Student: The target is the putative pre-16S rRNA nuclease from Aster yellows witches'-broom phytoplasma.

Target sequence: MLNCQNNASLGLDLGEKTLGIALSQTGIIAQNLKTIFFDTHKYDQLIAPLQKIISQYQIKKIILGYPKHMNNDIGIKAKISNYFKKTLENKFGQVKVILWDERLSTVQAIQILKTNNKKKGKILQMKDEIAASIILQNYLDYIKLHPNKEN

Starting minibinder: SPDKLPYEEIRRIVEFLYGDAINDRELAREVIPAIEIYLGNSPELKRYERQYIEGILNRLKALQ

Structure prediction before any mutation:
């Protein structure tokens, strides 16, 4: 019998009409959970389905994607991410919401530099299509390297 | 080499790691050697490409 602590977290990738959702129940591996479709700018439509998921999996943390490393245009998308963070905190006061723009795993990026391997680099590019799980996995890998920062 | 990433992909990876490592000493201790390994294994780099990556490396080292 595995004795897993409740360390459940969600990764969120907020698009214009879609919310990508990933789940980690153990705090080690992120997996795609589902995609919720919503009307453009109607972010309140996401609250009820997120409440159900938060309750079902007893979510303690939400890792919300944030365009940290994009060049000159962090404008409207960054503002939307910050707004959505505050909305989630207001609606789900027991859940910690962390902004994160780590679409490339730090561990994977370091390994790619050490090997300069096209096969590993191509896998990272393909994972951009599953943004929520990549966001969450990047966070989890970062915390593994830096214990006690966010846990 | 057909098994290596194009320089532009490496540049983006190095810039990504730099942005995080500049404010994280423990991460910088892992990133600095990784960049050095890359540079040592990449004789095909053009002069300006190598100088750019070396500039980032030197910035990280100076902040340690």

All structures and binding outcomes here are computed by a model, not measured.

What happens with binder Ile37 to Glu, in helix 2?

Tutor: Predicted binding is unchanged, and poor. A hydrophobic side chain becomes acidic, but the model cannot confidently place either version on the target. The starting design remains the template, the one each new change is made on.

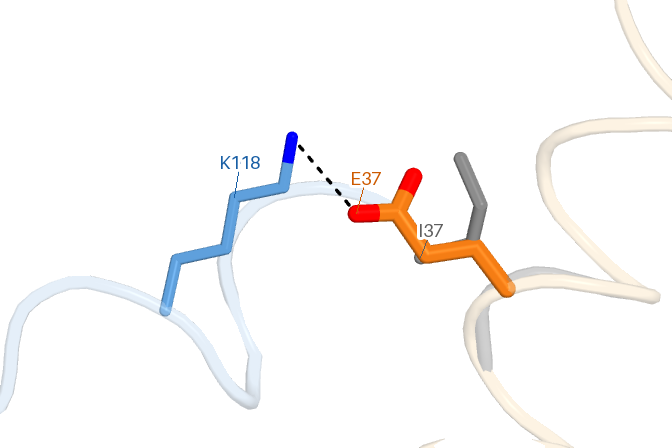
Ile37 to Glu near target Lys118, with the old binder overlaid on the new pose, the old side chain gray, the new one orange and the target blue. These views use one predicted model apiece and draw its polar contacts as dashes; the text counts only contacts that most of the models share.

Student: And Val31 to Tyr, in the same helix?

Tutor: It ranks just as poorly. Tyrosine offers a large ring and a hydroxyl, yet the binder's placement stays uncertain.

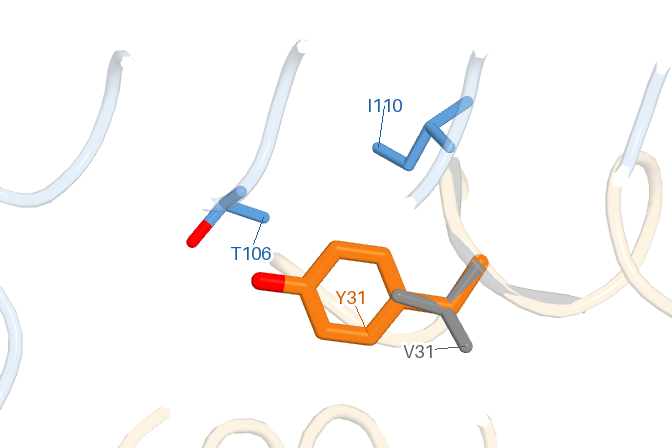
Val31 to Tyr, overlaid, with target Thr106 and Ile110.

Student: What about Glu9 to Thr, in helix 1?

Tutor: Predicted affinity stays low. Shortening this side chain and removing its charge yields no dependable contacts.

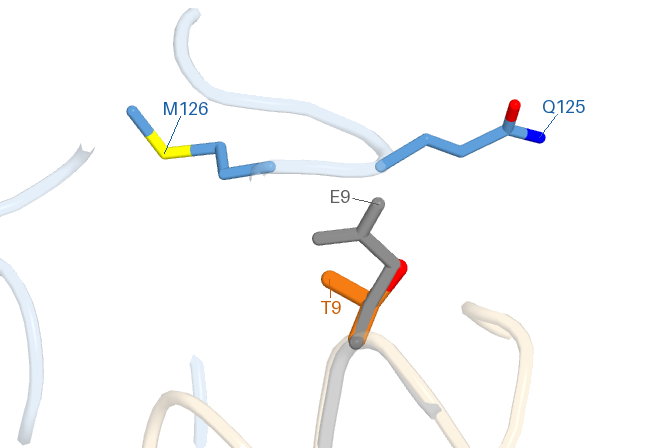
Glu9 to Thr, overlaid, with target Gln125 and Met126.

Student: How does Ile37 to Tyr fare?

Tutor: It scores level with the template. An aromatic ring here settles the binder no better than the acid does, so Ile37 stays.

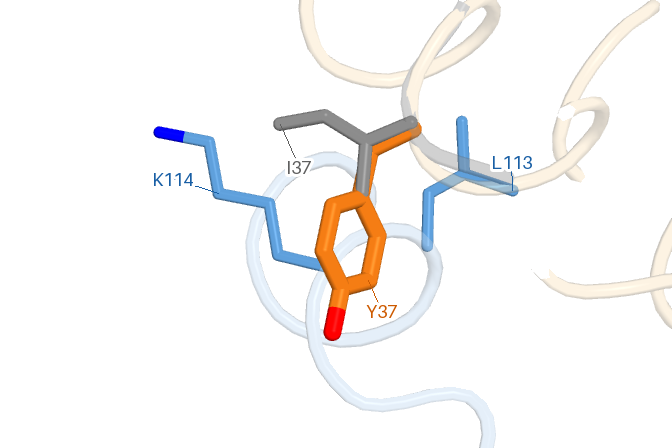
Ile37 to Tyr, overlaid, with target Leu113 and Lys114.

Student: And Asp24 to Trp, in the loop after helix 1?

Tutor: By the model, this variant is no more likely to bind. Tryptophan has plenty of surface to bury, but no reliable interface emerges.

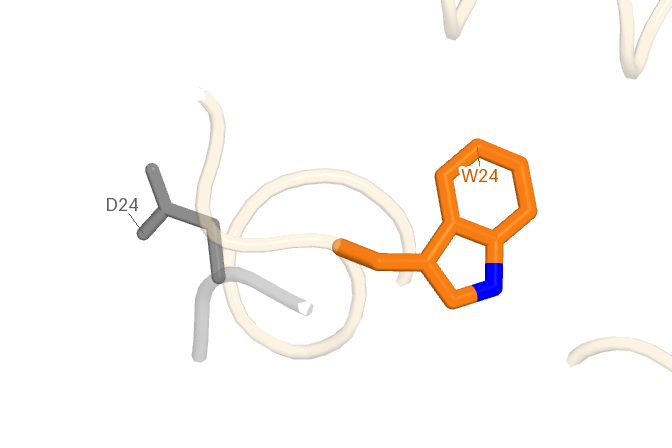
Asp24 to Trp, overlaid, with no target residue near enough to draw.

Student: What does Arg12 to Gln do in helix 1?

Tutor: The ranking stays equally poor. The position loses its positive charge while remaining polar, and the binding mode is still unresolved.

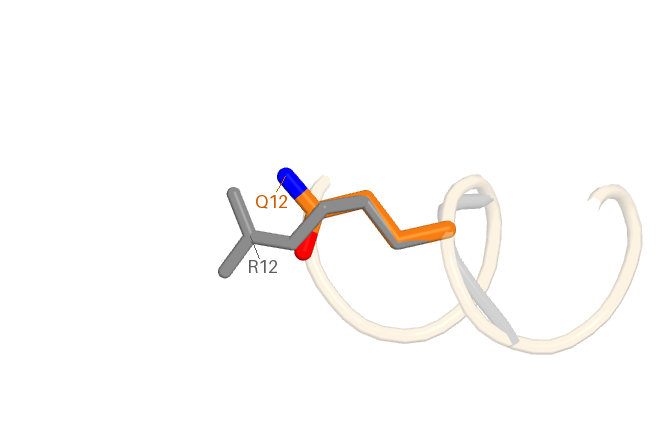
Arg12 to Gln, overlaid, with no target residue within drawing range.

Student: And Asp3 to Gln, in the N-terminal loop?

Tutor: Predicted binding is unchanged. Neutralizing this acid leaves no trustworthy contacts to compare.

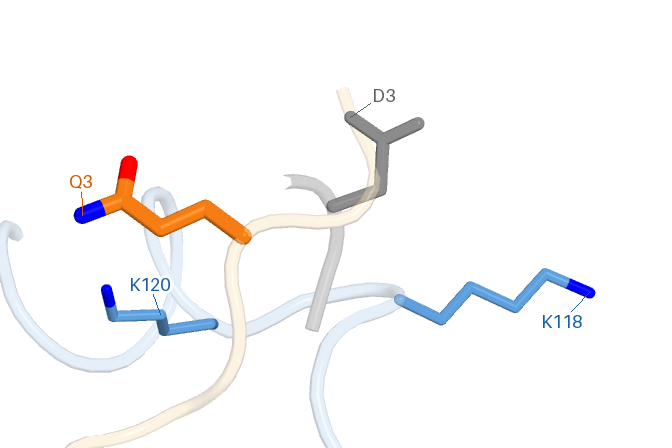
Asp3 to Gln, with target Lys118 and Lys120.

Student: What about Phe16 to Trp, in helix 1?

Tutor: It scores as poorly as the template. A larger ring system with a hydrogen bond donor is not enough to position this binder.

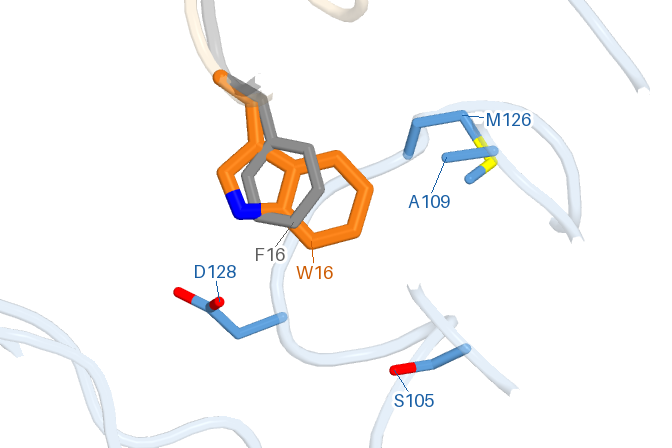
Phe16 to Trp, overlaid, with target Ser105, Ala109, Met126 and Asp128.

Student: How about Glu9 to His?

Tutor: Predicted affinity is no higher. Histidine can donate or accept hydrogen bonds, but the complex is too uncertain to assign it a partner.

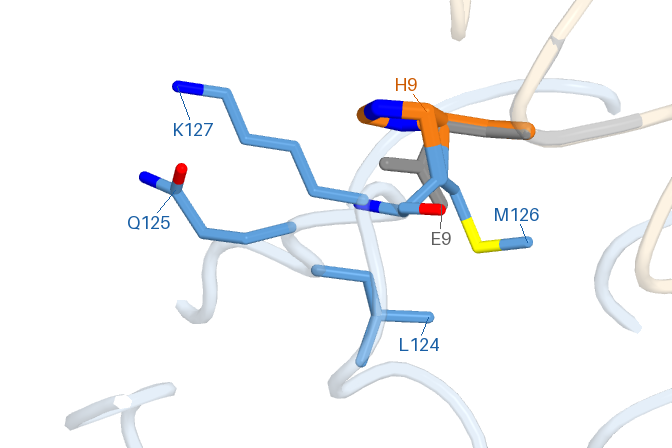
Glu9 to His, overlaid, with target Leu124, Gln125, Met126 and Lys127.

Student: And Glu9 to Ser?

Tutor: It ranks equally low, with placement still in doubt. Since threonine, histidine and serine fare alike, removing this acid seems insufficient by itself.

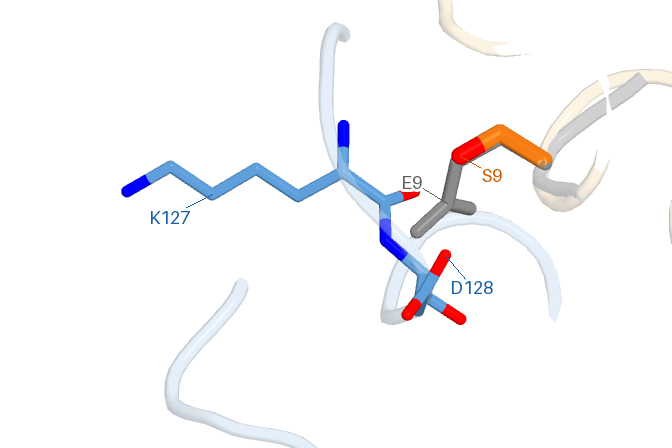
Glu9 to Ser, overlaid, with target Lys127 and Asp128.

Student: What comes of Ala34 to Arg, in helix 2?

Tutor: Predicted binding remains poor. Swapping a methyl group for a long, positive side chain produces no convincing complex.

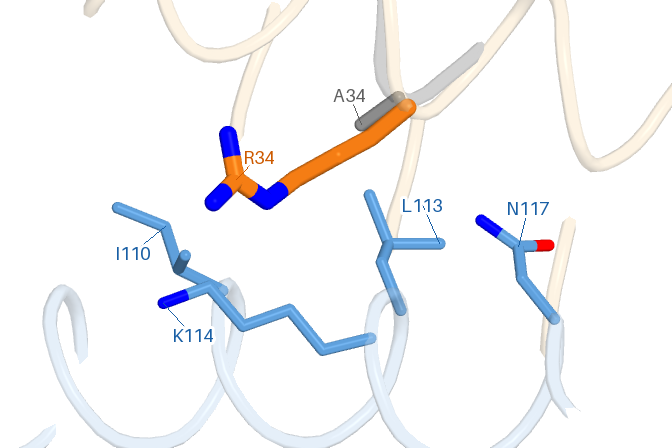
Ala34 to Arg, overlaid, with target Ile110, Leu113, Lys114 and Asn117.

Student: What about Lys4 to Tyr in the N-terminal loop, together with Phe16 to Ser?

Tutor: The pair ranks no better. The loop gains a ring and helix 1 loses one, without a credible pose to interpret. The starting design is still the template.

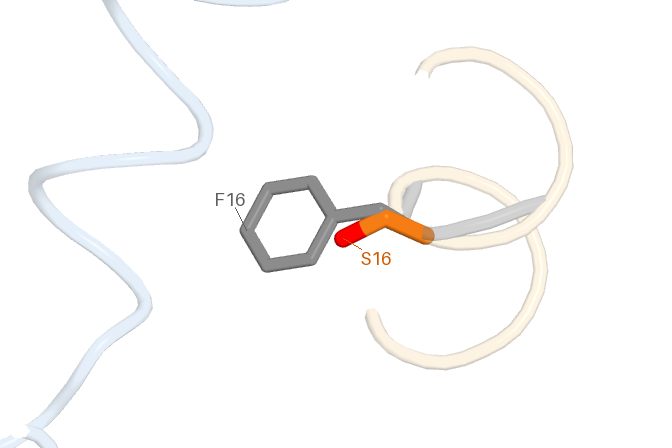
Phe16 to Ser, overlaid, with no target residue close enough to show.

Student: And Asp20 to Lys, in helix 1?

Tutor: Predicted affinity rises. Where the template has no reliable contacts, this variant takes a defined position, with binder Lys20 forming salt bridges to target Asp13 and Glu102. An aspartate would probably be repelled by those acids, so reversing the charge plausibly turns repulsion into attraction. This becomes the template.

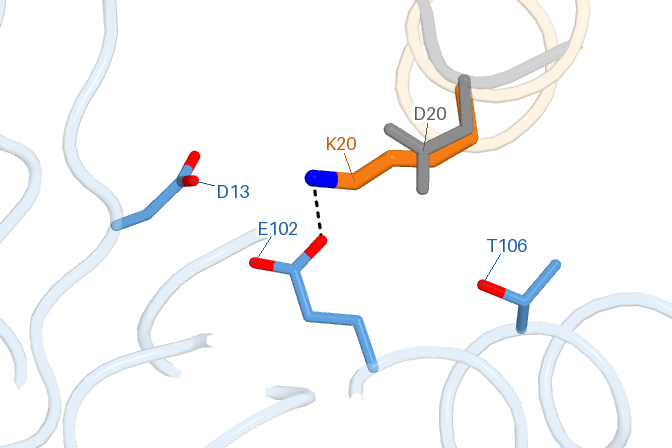
Asp20 to Lys, overlaid, with target Asp13, Glu102 and Thr106.

Student: On that template, what do Glu9 to Gln and Phe16 to Trp do together?

Tutor: The variant scores above the template. Binder Glu9 only grazes target Met126, whereas Gln9 rests against it and hydrogen bonds to its backbone. Binder Phe16 lies against target Ala109, Ala131 and Ile134. Trp16 keeps both alanines, trades Ile134 for target Ser105 and Thr106, and hydrogen bonds to target Asp13, which a phenylalanine ring has no NH to do.

Elsewhere, binder Ile13 gains contact with target Leu113 and Ile130, and binder Leu17 with Leu113, while Lys20 loses its bridge to target Asp13. Both changes are carried forward.

Student: Which deserves the credit?

Tutor: Neither is isolated on this template. Trp16 alone does nothing for the starting design, so any benefit from it presumably depends on Lys20, Gln9 or both.

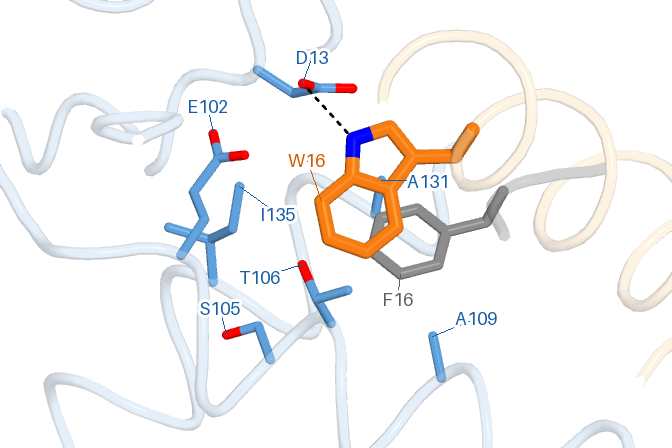
Phe16 to Trp, with target Asp13, Glu102, Ser105, Thr106, Ala109, Ala131 and Ile135.

Student: What about Ser42 to Tyr, in the loop after helix 2?

Tutor: Predicted binding is essentially unchanged. Binder Ser42 hardly reaches target Asn116, while Tyr42 leans on it and forms a hydrogen bond. Binder Asp3 also gains a salt bridge to target Lys120, and binder Leu5 and Gln9 meet target Ile123 and Lys127, respectively.

However, the backbone hydrogen bond between binder Asp3 and target Lys118 disappears, as do binder Lys4's contact with Asn116 and Trp16's bond to target Asp13. The gains and losses may cancel. The template keeps Ser42.

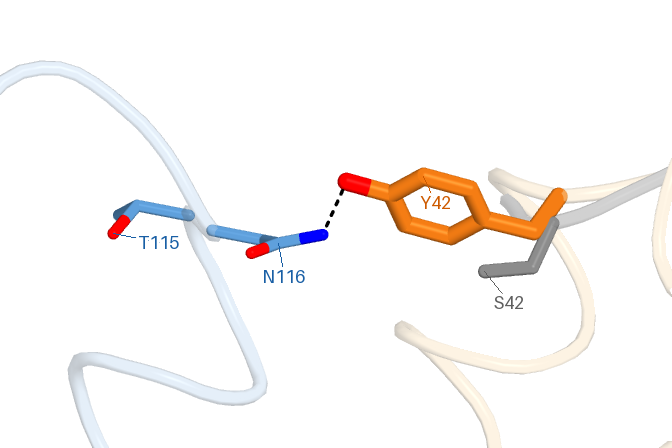
Ser42 to Tyr, with target Thr115 and Asn116.

Student: And Ile10 to Gln, in helix 1?

Tutor: Predicted binding is improved. Binder Ile10 sits against target Leu113. Gln10 preserves that contact and adds hydrogen bonds to target Asn116 and the backbone of target Ile112. Glutamine likely suits this spot, where a target helix gives way to a loop, because its methylenes can touch the leucine while its amide reaches polar partners.

Binder Leu5 also settles against target Asn116, Asn117 and Lys118. In exchange, Gln9 loses its bond to the target's Met126 backbone, and binder Ile13 and Leu17 leave Leu113. This variant becomes the template.

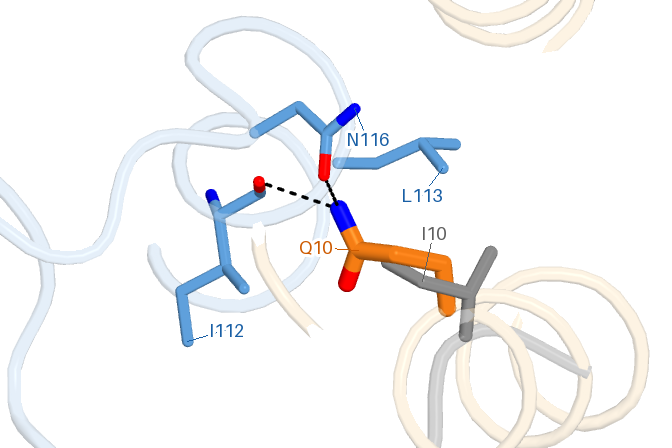
Ile10 to Gln, with target Ile112, Leu113 and Asn116.

Student: How does Glu30 to Met fare, in helix 2?

Tutor: It ranks about the same. Binder Glu30 just brushes target Ile110, while Met30 packs against it, a reasonable hydrophobic match. Binder Gln9 gains hydrogen bonds to the backbones of target Leu124 and Met126. But binder Leu5 loses its packing with target Asn116 and Asn117, and binder Pro6 with Met126, which may offset the gains. Glu30 stays.

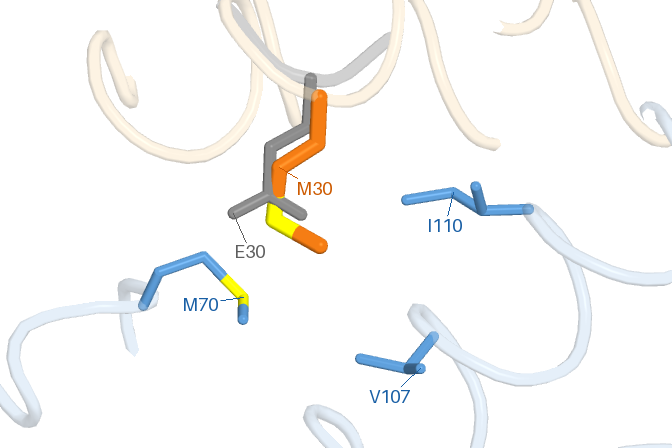
Glu30 to Met, with target Met70, Val107 and Ile110.

Student: Which design is best overall?

Tutor: The one carrying Asp20 to Lys, Glu9 to Gln, Phe16 to Trp and Ile10 to Gln. It ranks far better than the start, though confidence in its predicted interface is moderate.

Final sequence: SPDKLPYEQQRRIVEWLYGKAINDRELAREVIPAIEIYLGNSPELKRYERQYIEGILNRLKALQ

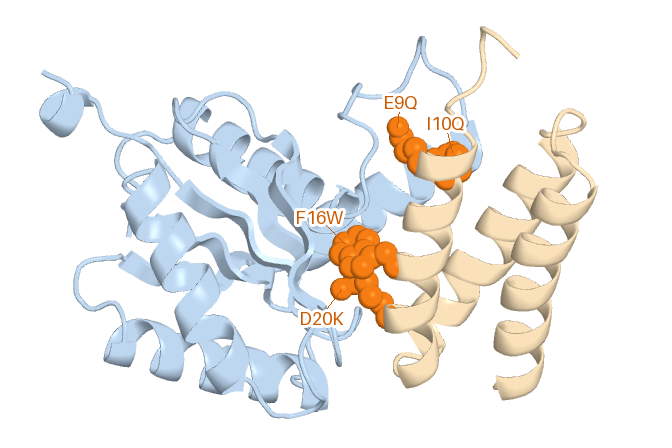
The final complex, with the target pale blue, the binder pale orange and the side chains that differ from the start as orange spheres.

Student: So what does this target want from a binder?

Tutor: The predictions favor an interface built around binder helix 1. They favor a positive side chain at position 20, where lysine pairs with target Glu102, and an amide at position 10, reaching target Ile112, Leu113 and Asn116. Binder Trp16 and Gln9 are supported only as a pair. In the final model, the tryptophan covers target Ser105, Thr106, Ala109 and Ala131 and bonds to Asp13, while the glutamine touches target Ile130.

Around them, hydrophobic binder residues Ile13, Val14, Leu17 and Val31 cover the target's stretch of Ala109, Ile110, Ile112 and Leu113, and binder Arg12 forms a salt bridge with target Asp128. The binder's N-terminal loop follows target Asn116 through Lys118, and binder Asn23, Asp24, Glu26 and Leu27 meet the target loop holding His69 and Met70. No variant establishes the individual worth of these contacts.

The main thing to avoid is an acid at position 20, since no design with Asp20 is placed confidently. The predictions also give no reason to add tyrosine at 42 or methionine at 30, where new local contacts come with losses along the binder's N-terminal loop.